Side-chain swaps in a minibinder for a Bacteroidales helix-turn-helix protein

Target, a helix-turn-helix domain-containing protein from Bacteroidales: MEIINVDARTWELIMKRIEALADKTEDLCRNTGDKSLKKWLDNQEVCQLLGISKRTLQTYRDNGTLPYTQINHKIYYRPQDVEQAIDKLKSK

Starting binder, 68 residues: SLNMARLIIKALRYLVKEFAEAGGYDYEEAKSMLNEYRKLAEKLPKEYREEIIKIIDEIIKIVEELEQ

Structure prediction before any mutation:
Amino acid sequence: MEIINVDARTWELIMKRIEALADKTEDLCRNTGDKSLKKWLDNQEVCQLLGISKRTLQTYRDNGTLPYTQINHKIYYRPQDVEQAIDKLKSK
Amino acid sequence: SLNMARLIIKALRYLVKEFAEAGGYDYEEAKSMLNEYRKLAEKLPKEYREEIIKIIDEIIKIVEELEQ
Repeated sequence: MEIINVDARTWELIMKRIEALADKTEDLCRNTGDKSLKKWLDNQEVCQLLGISKRTLQTYRDNGTLPYTQINHKIYYRPQDVEQAIDKLKSK
Repeated sequence: SLNMARLIIKALRYLVKEFAEAGGYDYEEAKSMLNEYRKLAEKLPKEYREEIIKIIDEIIKIVEELEQ
């Protein structure tokens, strides 16, 4: 099987585009005044973002790894807490 | 929402960093995660939906090339 190399420059260009998009998104957040409480995430969205199963997400709730709020039998997650979970799970 | 866009972008940064630094490990897992990010991105406002989806699709293409 042949070894296929993707040069480091290709990944650097992709990363630069991602960083530019991040800056643009932060500017939009400043201008719109988007409020985190109105945009809480549900179980499905968190599973998709973290790349985890519903069972793993339940474990995170039970052991305190991911804070949540329960209202009328539905579970919600603050974007800030999900962001911190991404950092924790994907860091070195 | 803009919060969702921020979260998708953060997840993409980590994924790309993993490939850039270590060359990637699990192509099927990476494609699965990218497809889930793509599904989330489809729900974003039109102003930045296309740019995010375009980047995701380019990353998927690169991962598929590495897989071969």

The site is mostly helical. Binder helices 1 and 3 cover a nonpolar stripe running from target Trp11 to Leu28. Helix 1 also reaches target Leu41, Leu49, Ile86 and the acidic pair Glu83 and Asp87, while helix 2 lies against target Gln48 and Leu49. All structures here are computed, and every effect on binding is a prediction, not a measurement. Each step applies swaps to the reference, the best binder so far, and is judged against it.

Step 1 makes Arg13→Leu and Tyr48→Met. Arg13 touches target Ile18 and forms a salt bridge with Glu19, and Tyr48 rests on target Leu28. With these swaps, predicted affinity stays about the same, and the reference stands. Leu13 keeps only target Ile18, while Met48 adds target Leu21 and Thr25, so extra packing may offset the lost bridge.

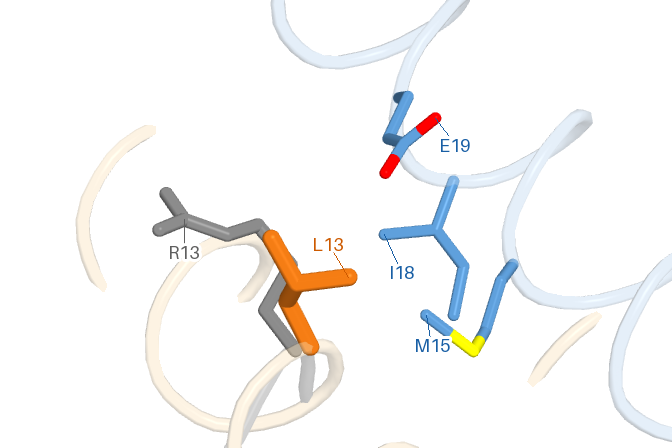
Arg13→Leu near target Met15, Ile18 and Glu19, with the old side chain gray, the new one orange and target residues blue. Throughout, dashed lines are the polar contacts of just the one model drawn; a bond that most other predictions lack is treated as absent in the text.

Step 2 makes Ile9→Val, Ala20→Lys and Ile62→Ala. Ile9 meets target Leu21 and Ala22, Ala20 target Trp11, and Ile62 target Thr10, Trp11 and Ile14. The set pushes computed binding neither way and is not kept. Val9 holds the same partners, Lys20 adds target Glu12, and Ala62 retains only target Trp11, so gains and losses may cancel.

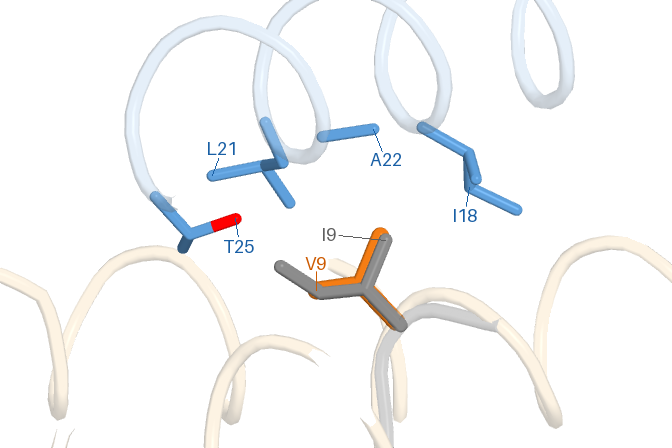
Ile9→Val beside target Leu21, Ala22 and Thr25.

Step 3 makes Ala20→Met and Ile62→Val, two positions that both touch target Trp11. When the pair is modeled, the complex is stabilized, and this variant becomes the reference. Met20 spans target Trp11, Glu12 and Met15, while binder Val62 and Val16 lose target Ile14. The long, flexible methionine plausibly covers more of the nonpolar stripe, though neither swap is tested alone.

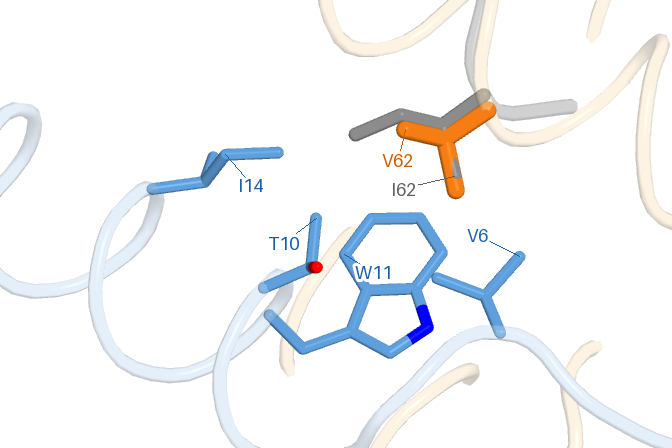
Ile62→Val beside target Thr10, Trp11 and Ile14.

Step 4 makes Lys17→Tyr and Ile59→Val. Lys17 only grazes target Met15, whereas Ile59 sits against target Trp11 and Ile14. The predicted verdict is destabilizing, and both are dropped. Tyr17 remains peripheral and Val59 loses target Ile14. Shortening this side chain probably loosens the packing, despite new contacts from binder Leu12 and Val16.

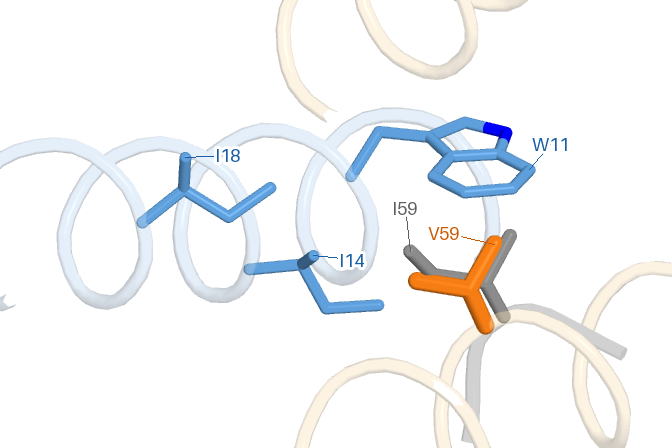
Ile59→Val with target Trp11, Ile14 and Ile18.

Step 5 makes Ala11→Pro, Tyr37→Leu, Ile52→Thr and Leu66→Glu. Tyr37 and, faintly, Ala11 contact target Leu49, Ile52 meets target Leu21, and Leu66 meets target Trp11. Should the binder carry all four, its affinity is expected to fall sharply, so the reference stands. No reliable bound arrangement emerges. Proline may disrupt helix 1, and threonine and glutamate suit nonpolar partners poorly.

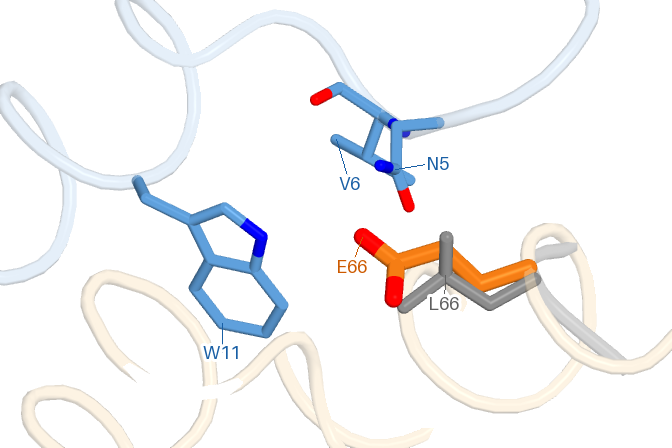
Leu66→Glu, laid onto the reference pose, near target Asn5, Val6 and Trp11.

Step 6 makes Met4→Val and Ile55→Met. Met4 lies against target Leu41, Glu45 and Leu49, and Ile55 against target Arg17 and Ile18. With these swaps, predicted affinity decreases, and neither is kept. Met55 retains both partners, but Val4 seems too short to fill its patch. Binder Arg6 also loses its salt bridge to target Glu26.

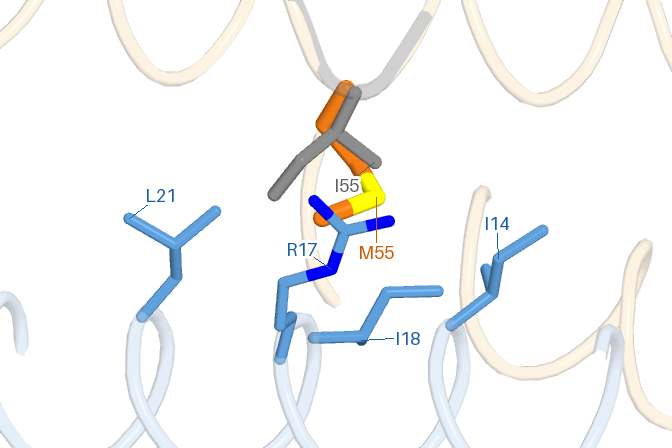
Ile55→Met among target Ile14, Arg17, Ile18 and Leu21.

Step 7 makes Lys10→His, Arg13→Leu, Lys17→Arg and Met33→Asp. Lys10 bridges target Glu83 and Asp87, Arg13 now touches target Met15, and Lys17 and Met33 skim target Met15 and Lys90, respectively. The set pushes computed binding steeply downward and is discarded. The binder cannot be placed with confidence. One likely cause is that histidine, shorter and mostly uncharged, cannot replace lysine between two acids.

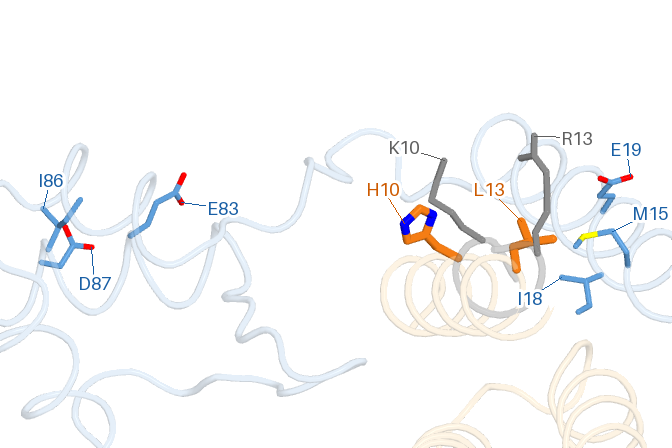
Arg13→Leu and Lys10→His with target Met15, Glu19, Glu83 and Asp87.

Step 8 makes Lys17→Arg, Tyr37→Trp and Lys54→Met. Lys17 grazes target Met15, Tyr37 rests on target Leu49, and Lys54 sits near the like-charged target Arg17. When these are modeled, the complex is essentially unaffected, and the reference stands. Trp37 hydrogen-bonds to the backbone of target Gln48 and Leu49, Met54 removes the charge repulsion, and binder Arg17 stays peripheral. Binder Met4 loses target Leu49, which may offset the gains.

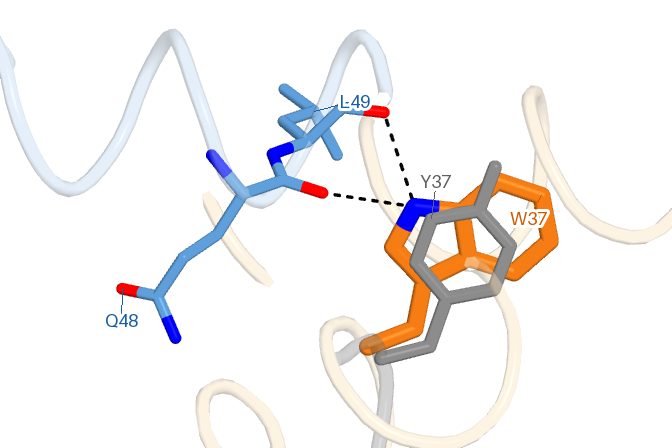
Tyr37→Trp beside target Gln48 and Leu49.

Step 9 makes Leu7→Gly, Leu12→Arg and Phe19→Lys. Leu7 nestles among target residues including Leu41, Leu49, Val82 and Ile86, Leu12 brushes target Ile18, and Phe19 meets target Trp11. The predicted verdict is strongly destabilizing, and the set is dropped. The bound position becomes uncertain. Glycine probably leaves a cavity and weakens the helix, while the other swaps bring charge to nonpolar surfaces.

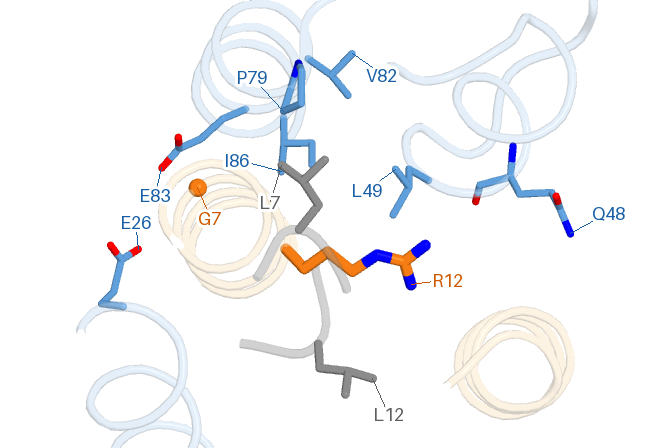
Leu7→Gly and Leu12→Arg, laid onto the reference pose, with target Leu49, Pro79, Val82 and Ile86.

Step 10 makes Ile9→Val, Val16→Met, Lys17→Leu and Glu58→Leu. Ile9 touches target Leu21, Ala22 and Thr25, and Val16 target Trp11, Met15 and Ile18. Lys17 skims target Met15, and Glu58 pairs with target Arg17. Should the binder carry these swaps, its affinity is expected to fall sharply, so none is kept. Met16 and Leu58 gain target Ile14 and Leu17 settles on target Met15, but Val9 loses target Thr25 and the Glu58 salt bridge disappears. The lost bridge or crowding may matter, though the contacts do not clearly explain so large a drop.

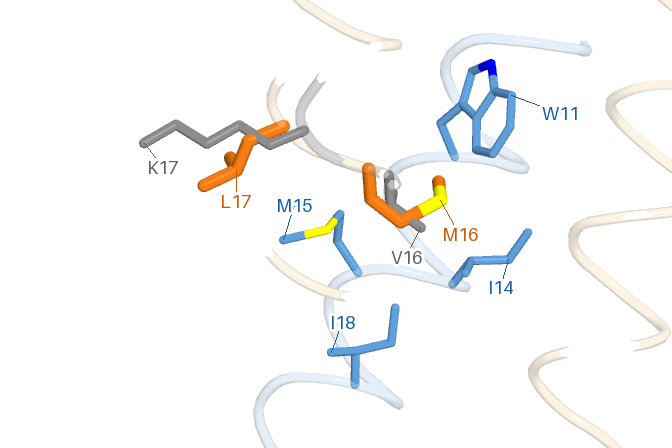
Val16→Met and Lys17→Leu with target Trp11, Ile14, Met15 and Ile18.

Step 11 makes Ala11→Arg, Glu18→Asp and Glu29→Lys. Ala11 scarcely reaches target Leu49, and neither glutamate has a steady target partner. With these swaps, predicted affinity increases, and the variant becomes the reference. Arg11 hydrogen-bonds to the backbone of target Leu49, Leu50, Lys90 and Lys92 and lies along Leu50 and Ile86. Asp18 meets target Ser91, while binder Tyr25, Met33 and, faintly, Lys29 reach target Lys92. Arginine plausibly ties together carbonyls exposed near two helix ends, although its share is not isolated.

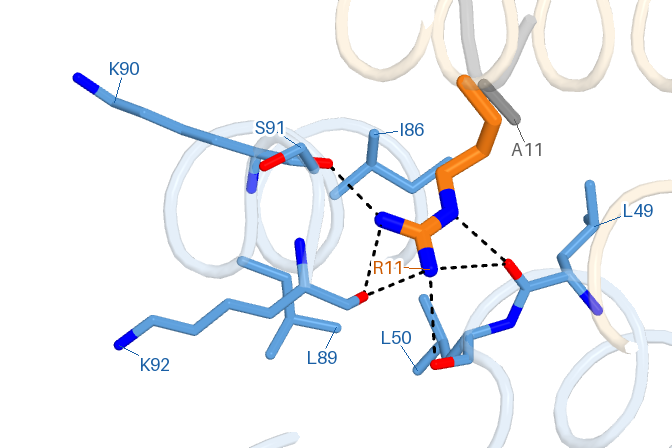
Ala11→Arg with target Leu49, Leu50, Ile86, Lys90 and Lys92.

Step 12 makes Ser1→Asp, Lys10→Arg and Lys17→Ile. Ser1 and Lys17 lightly touch target Lys39 and Met15, respectively, and Lys10 bridges target Glu83 and Asp87. The set pushes computed binding far downward and is discarded. Asp1 and Ile17 firm up the light contacts and Arg10 keeps both bridges. Binder Arg11 loses its bond to target Lys92 and binder Val16 loses target Ile18, suggesting a shifted fit but only partly explaining the result.

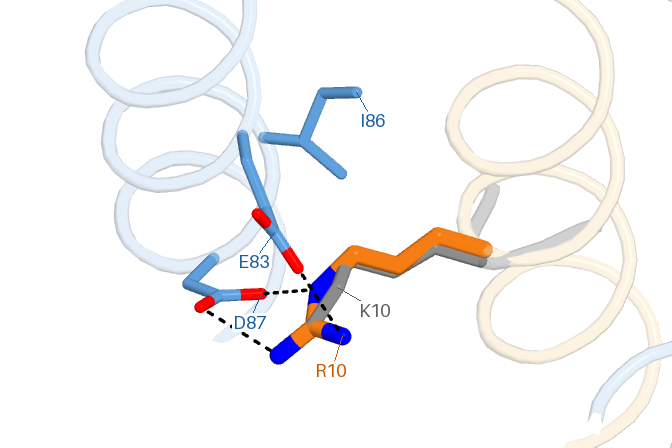
Lys10→Arg with target Glu83, Ile86 and Asp87.

Step 13 makes Ala5→Leu, Met33→Asn, Glu36→Gly and Tyr37→Trp. Ala5 grazes target Thr25, Met33 touches target Lys92, Glu36 hydrogen-bonds to target Gln48, and Tyr37 rests on target Leu49. When these are modeled, the complex is stabilized, and all four enter the reference. Leu5 presses on target Thr25, and Gly36 largely releases target Gln48. Binder Asn33 bonds to the target backbone at Lys92, Trp37 at Gln48 and Leu49, and Lys29 at Gly51. Binder Glu51 also pairs with target Arg17. Because the step 8 set containing Trp37 is neutral, any benefit from tryptophan probably depends on its surroundings.

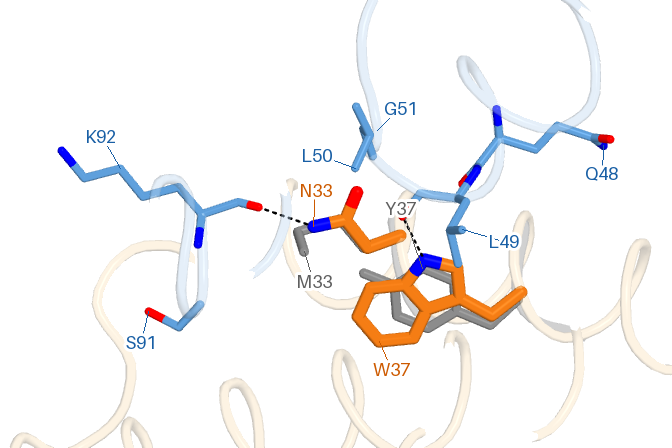
Met33→Asn and Tyr37→Trp with target Gln48, Leu49, Gly51 and Lys92.

Step 14 makes Trp37→Leu, Lys39→Ser and Ile52→Met. Trp37 bonds to the backbone of target Gln48 and Leu49, Lys39 skims target Gln48, and Ile52 meets target Leu21. The predicted verdict is destabilizing, and the reference stands. Ser39 and Met52 keep the old contacts. Leu37 still touches target Leu49, but its side chain cannot donate a hydrogen bond, a likely cost alongside contacts lost at target Lys90 and Ser91.

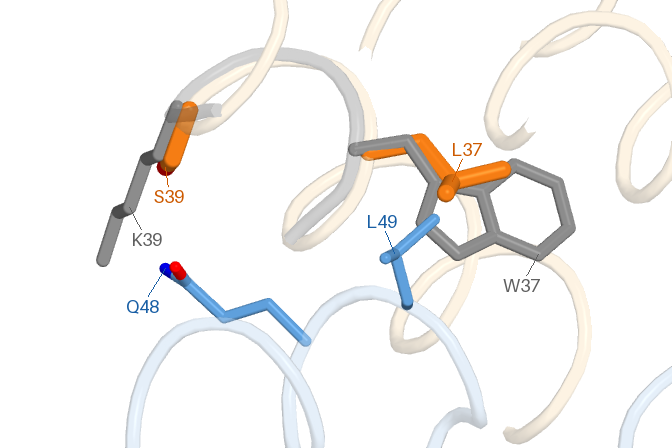
Trp37→Leu and Lys39→Ser beside target Gln48 and Leu49.

Step 15 makes Arg6→Asn and Gly36→Tyr. Arg6 touches target Cys29 and pairs with Glu83, while Gly36 just reaches target Gln48. Should the binder carry both, its affinity is expected to fall steeply, so they are dropped. No dependable placement is found. Asparagine cannot form the salt bridge, and tyrosine may crowd the neighboring target helix.

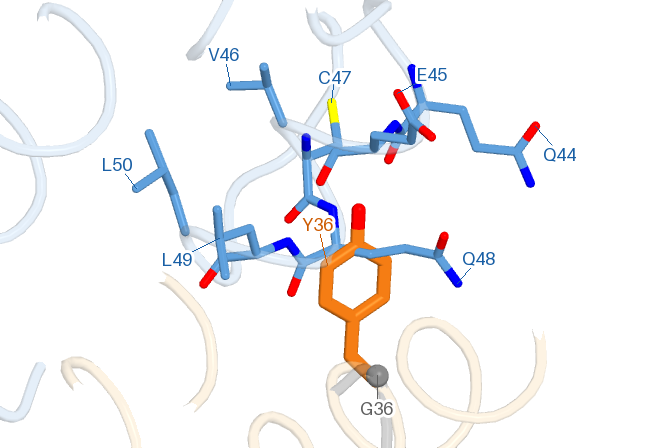
Gly36→Tyr, laid onto the reference pose, near target Gln44, Glu45, Gln48 and Leu49.

Step 16 makes Arg6→Ala and Lys10→Val. Both old residues pair with target Glu83, and Lys10 also engages target Ile86 and Asp87. With these swaps, predicted affinity decreases greatly, and neither is kept. Ala6 merely brushes target Thr25, and Val10 retains only target Ile86. Depriving the acidic patch of its positive partners is the likely cause.

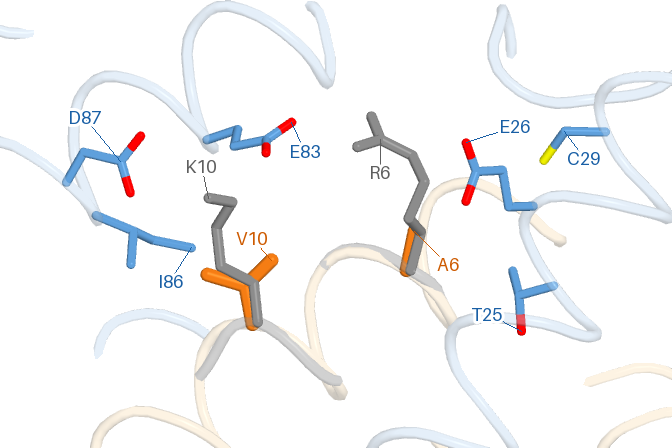
Lys10→Val and Arg6→Ala with target Thr25, Cys29, Glu83, Ile86 and Asp87.

Step 17 makes Arg11→Ile and Asn33→Arg. Both old residues bond to the backbone of target Lys92, and Arg11 also to that of target Leu49, Leu50 and Lys90. The pair pushes computed binding downward and is discarded. Ile11 preserves the packing without the hydrogen bonds, and Arg33 sits near the like-charged target Lys90. Binder Lys29 and Trp37 also lose backbone bonding, suggesting that packing alone cannot replace this polar network.

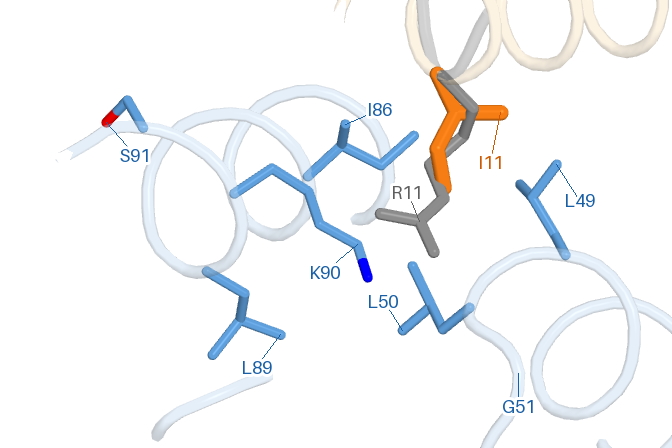
Arg11→Ile with target Leu49, Leu50, Ile86 and Lys90.

Step 18 makes Arg6→His, Ile8→Ser, Tyr14→Gln and Asp18→Gln. Arg6 pairs with target Glu83, Ile8 grazes target Leu49, and Asp18 touches target Ser91. Tyr14 covers target Ile86, Lys90 and Ser91 and hydrogen-bonds to Asp87. When these are modeled, the complex is strongly destabilized, and the reference stands. The binder has no trustworthy bound position, plausibly because a salt bridge and a broad aromatic contact are removed together.

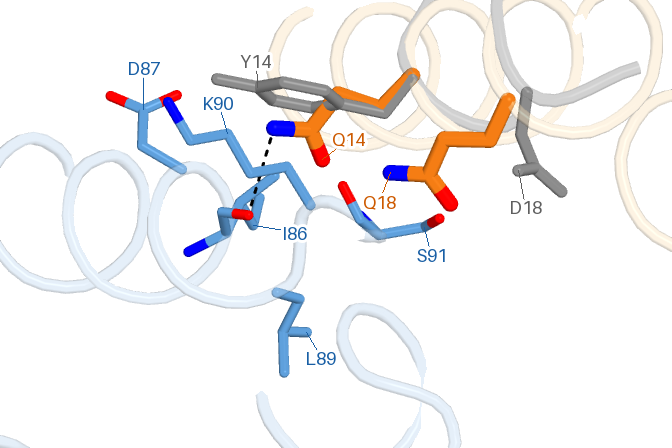
Tyr14→Gln and Asp18→Gln with target Ile86, Asp87, Lys90 and Ser91.

The best design overall comes from step 13 and combines the swaps of steps 3, 11 and 13. It is predicted to bind far better than the starting binder, with a confidently modeled interface.

Final binder: SLNMLRLIIKRLRYLVKDFMEAGGYDYEKAKSNLNGWRKLAEKLPKEYREEIIKIIDEIIKVVEELEQ

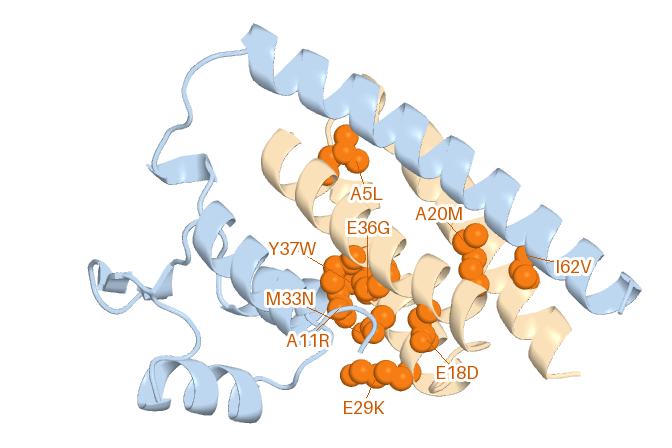
The final complex, with the target pale blue, the binder pale orange and side chains that differ from the start as orange spheres.

The predictions favor a binder that offers positive charge to target Glu83 and Asp87, through Arg6 and Lys10, and negative charge to target Arg17, through Glu51 and Glu58. They also favor hydrogen-bond donors, here binder Arg11, Lys29, Asn33 and Trp37, facing the target backbone from Gln48 to Gly51 and from Lys90 to Lys92. Substantial nonpolar or aromatic side chains suit binder positions 4, 7 and 14, around target Leu41, Leu49 and Ile86, while binder Val16, Phe19, Met20 and Ile59 cover target Trp11. Binder positions 13, 48 and 62 appear more tolerant.

Because swaps always come in groups, these preferences are inferences. On that basis, the predictions disfavor replacing binder Arg6 or Lys10, shrinking the nonpolar anchors or giving them charge, placing proline or glycine within helix 1, and trading the donors at positions 11 and 37 for purely nonpolar side chains.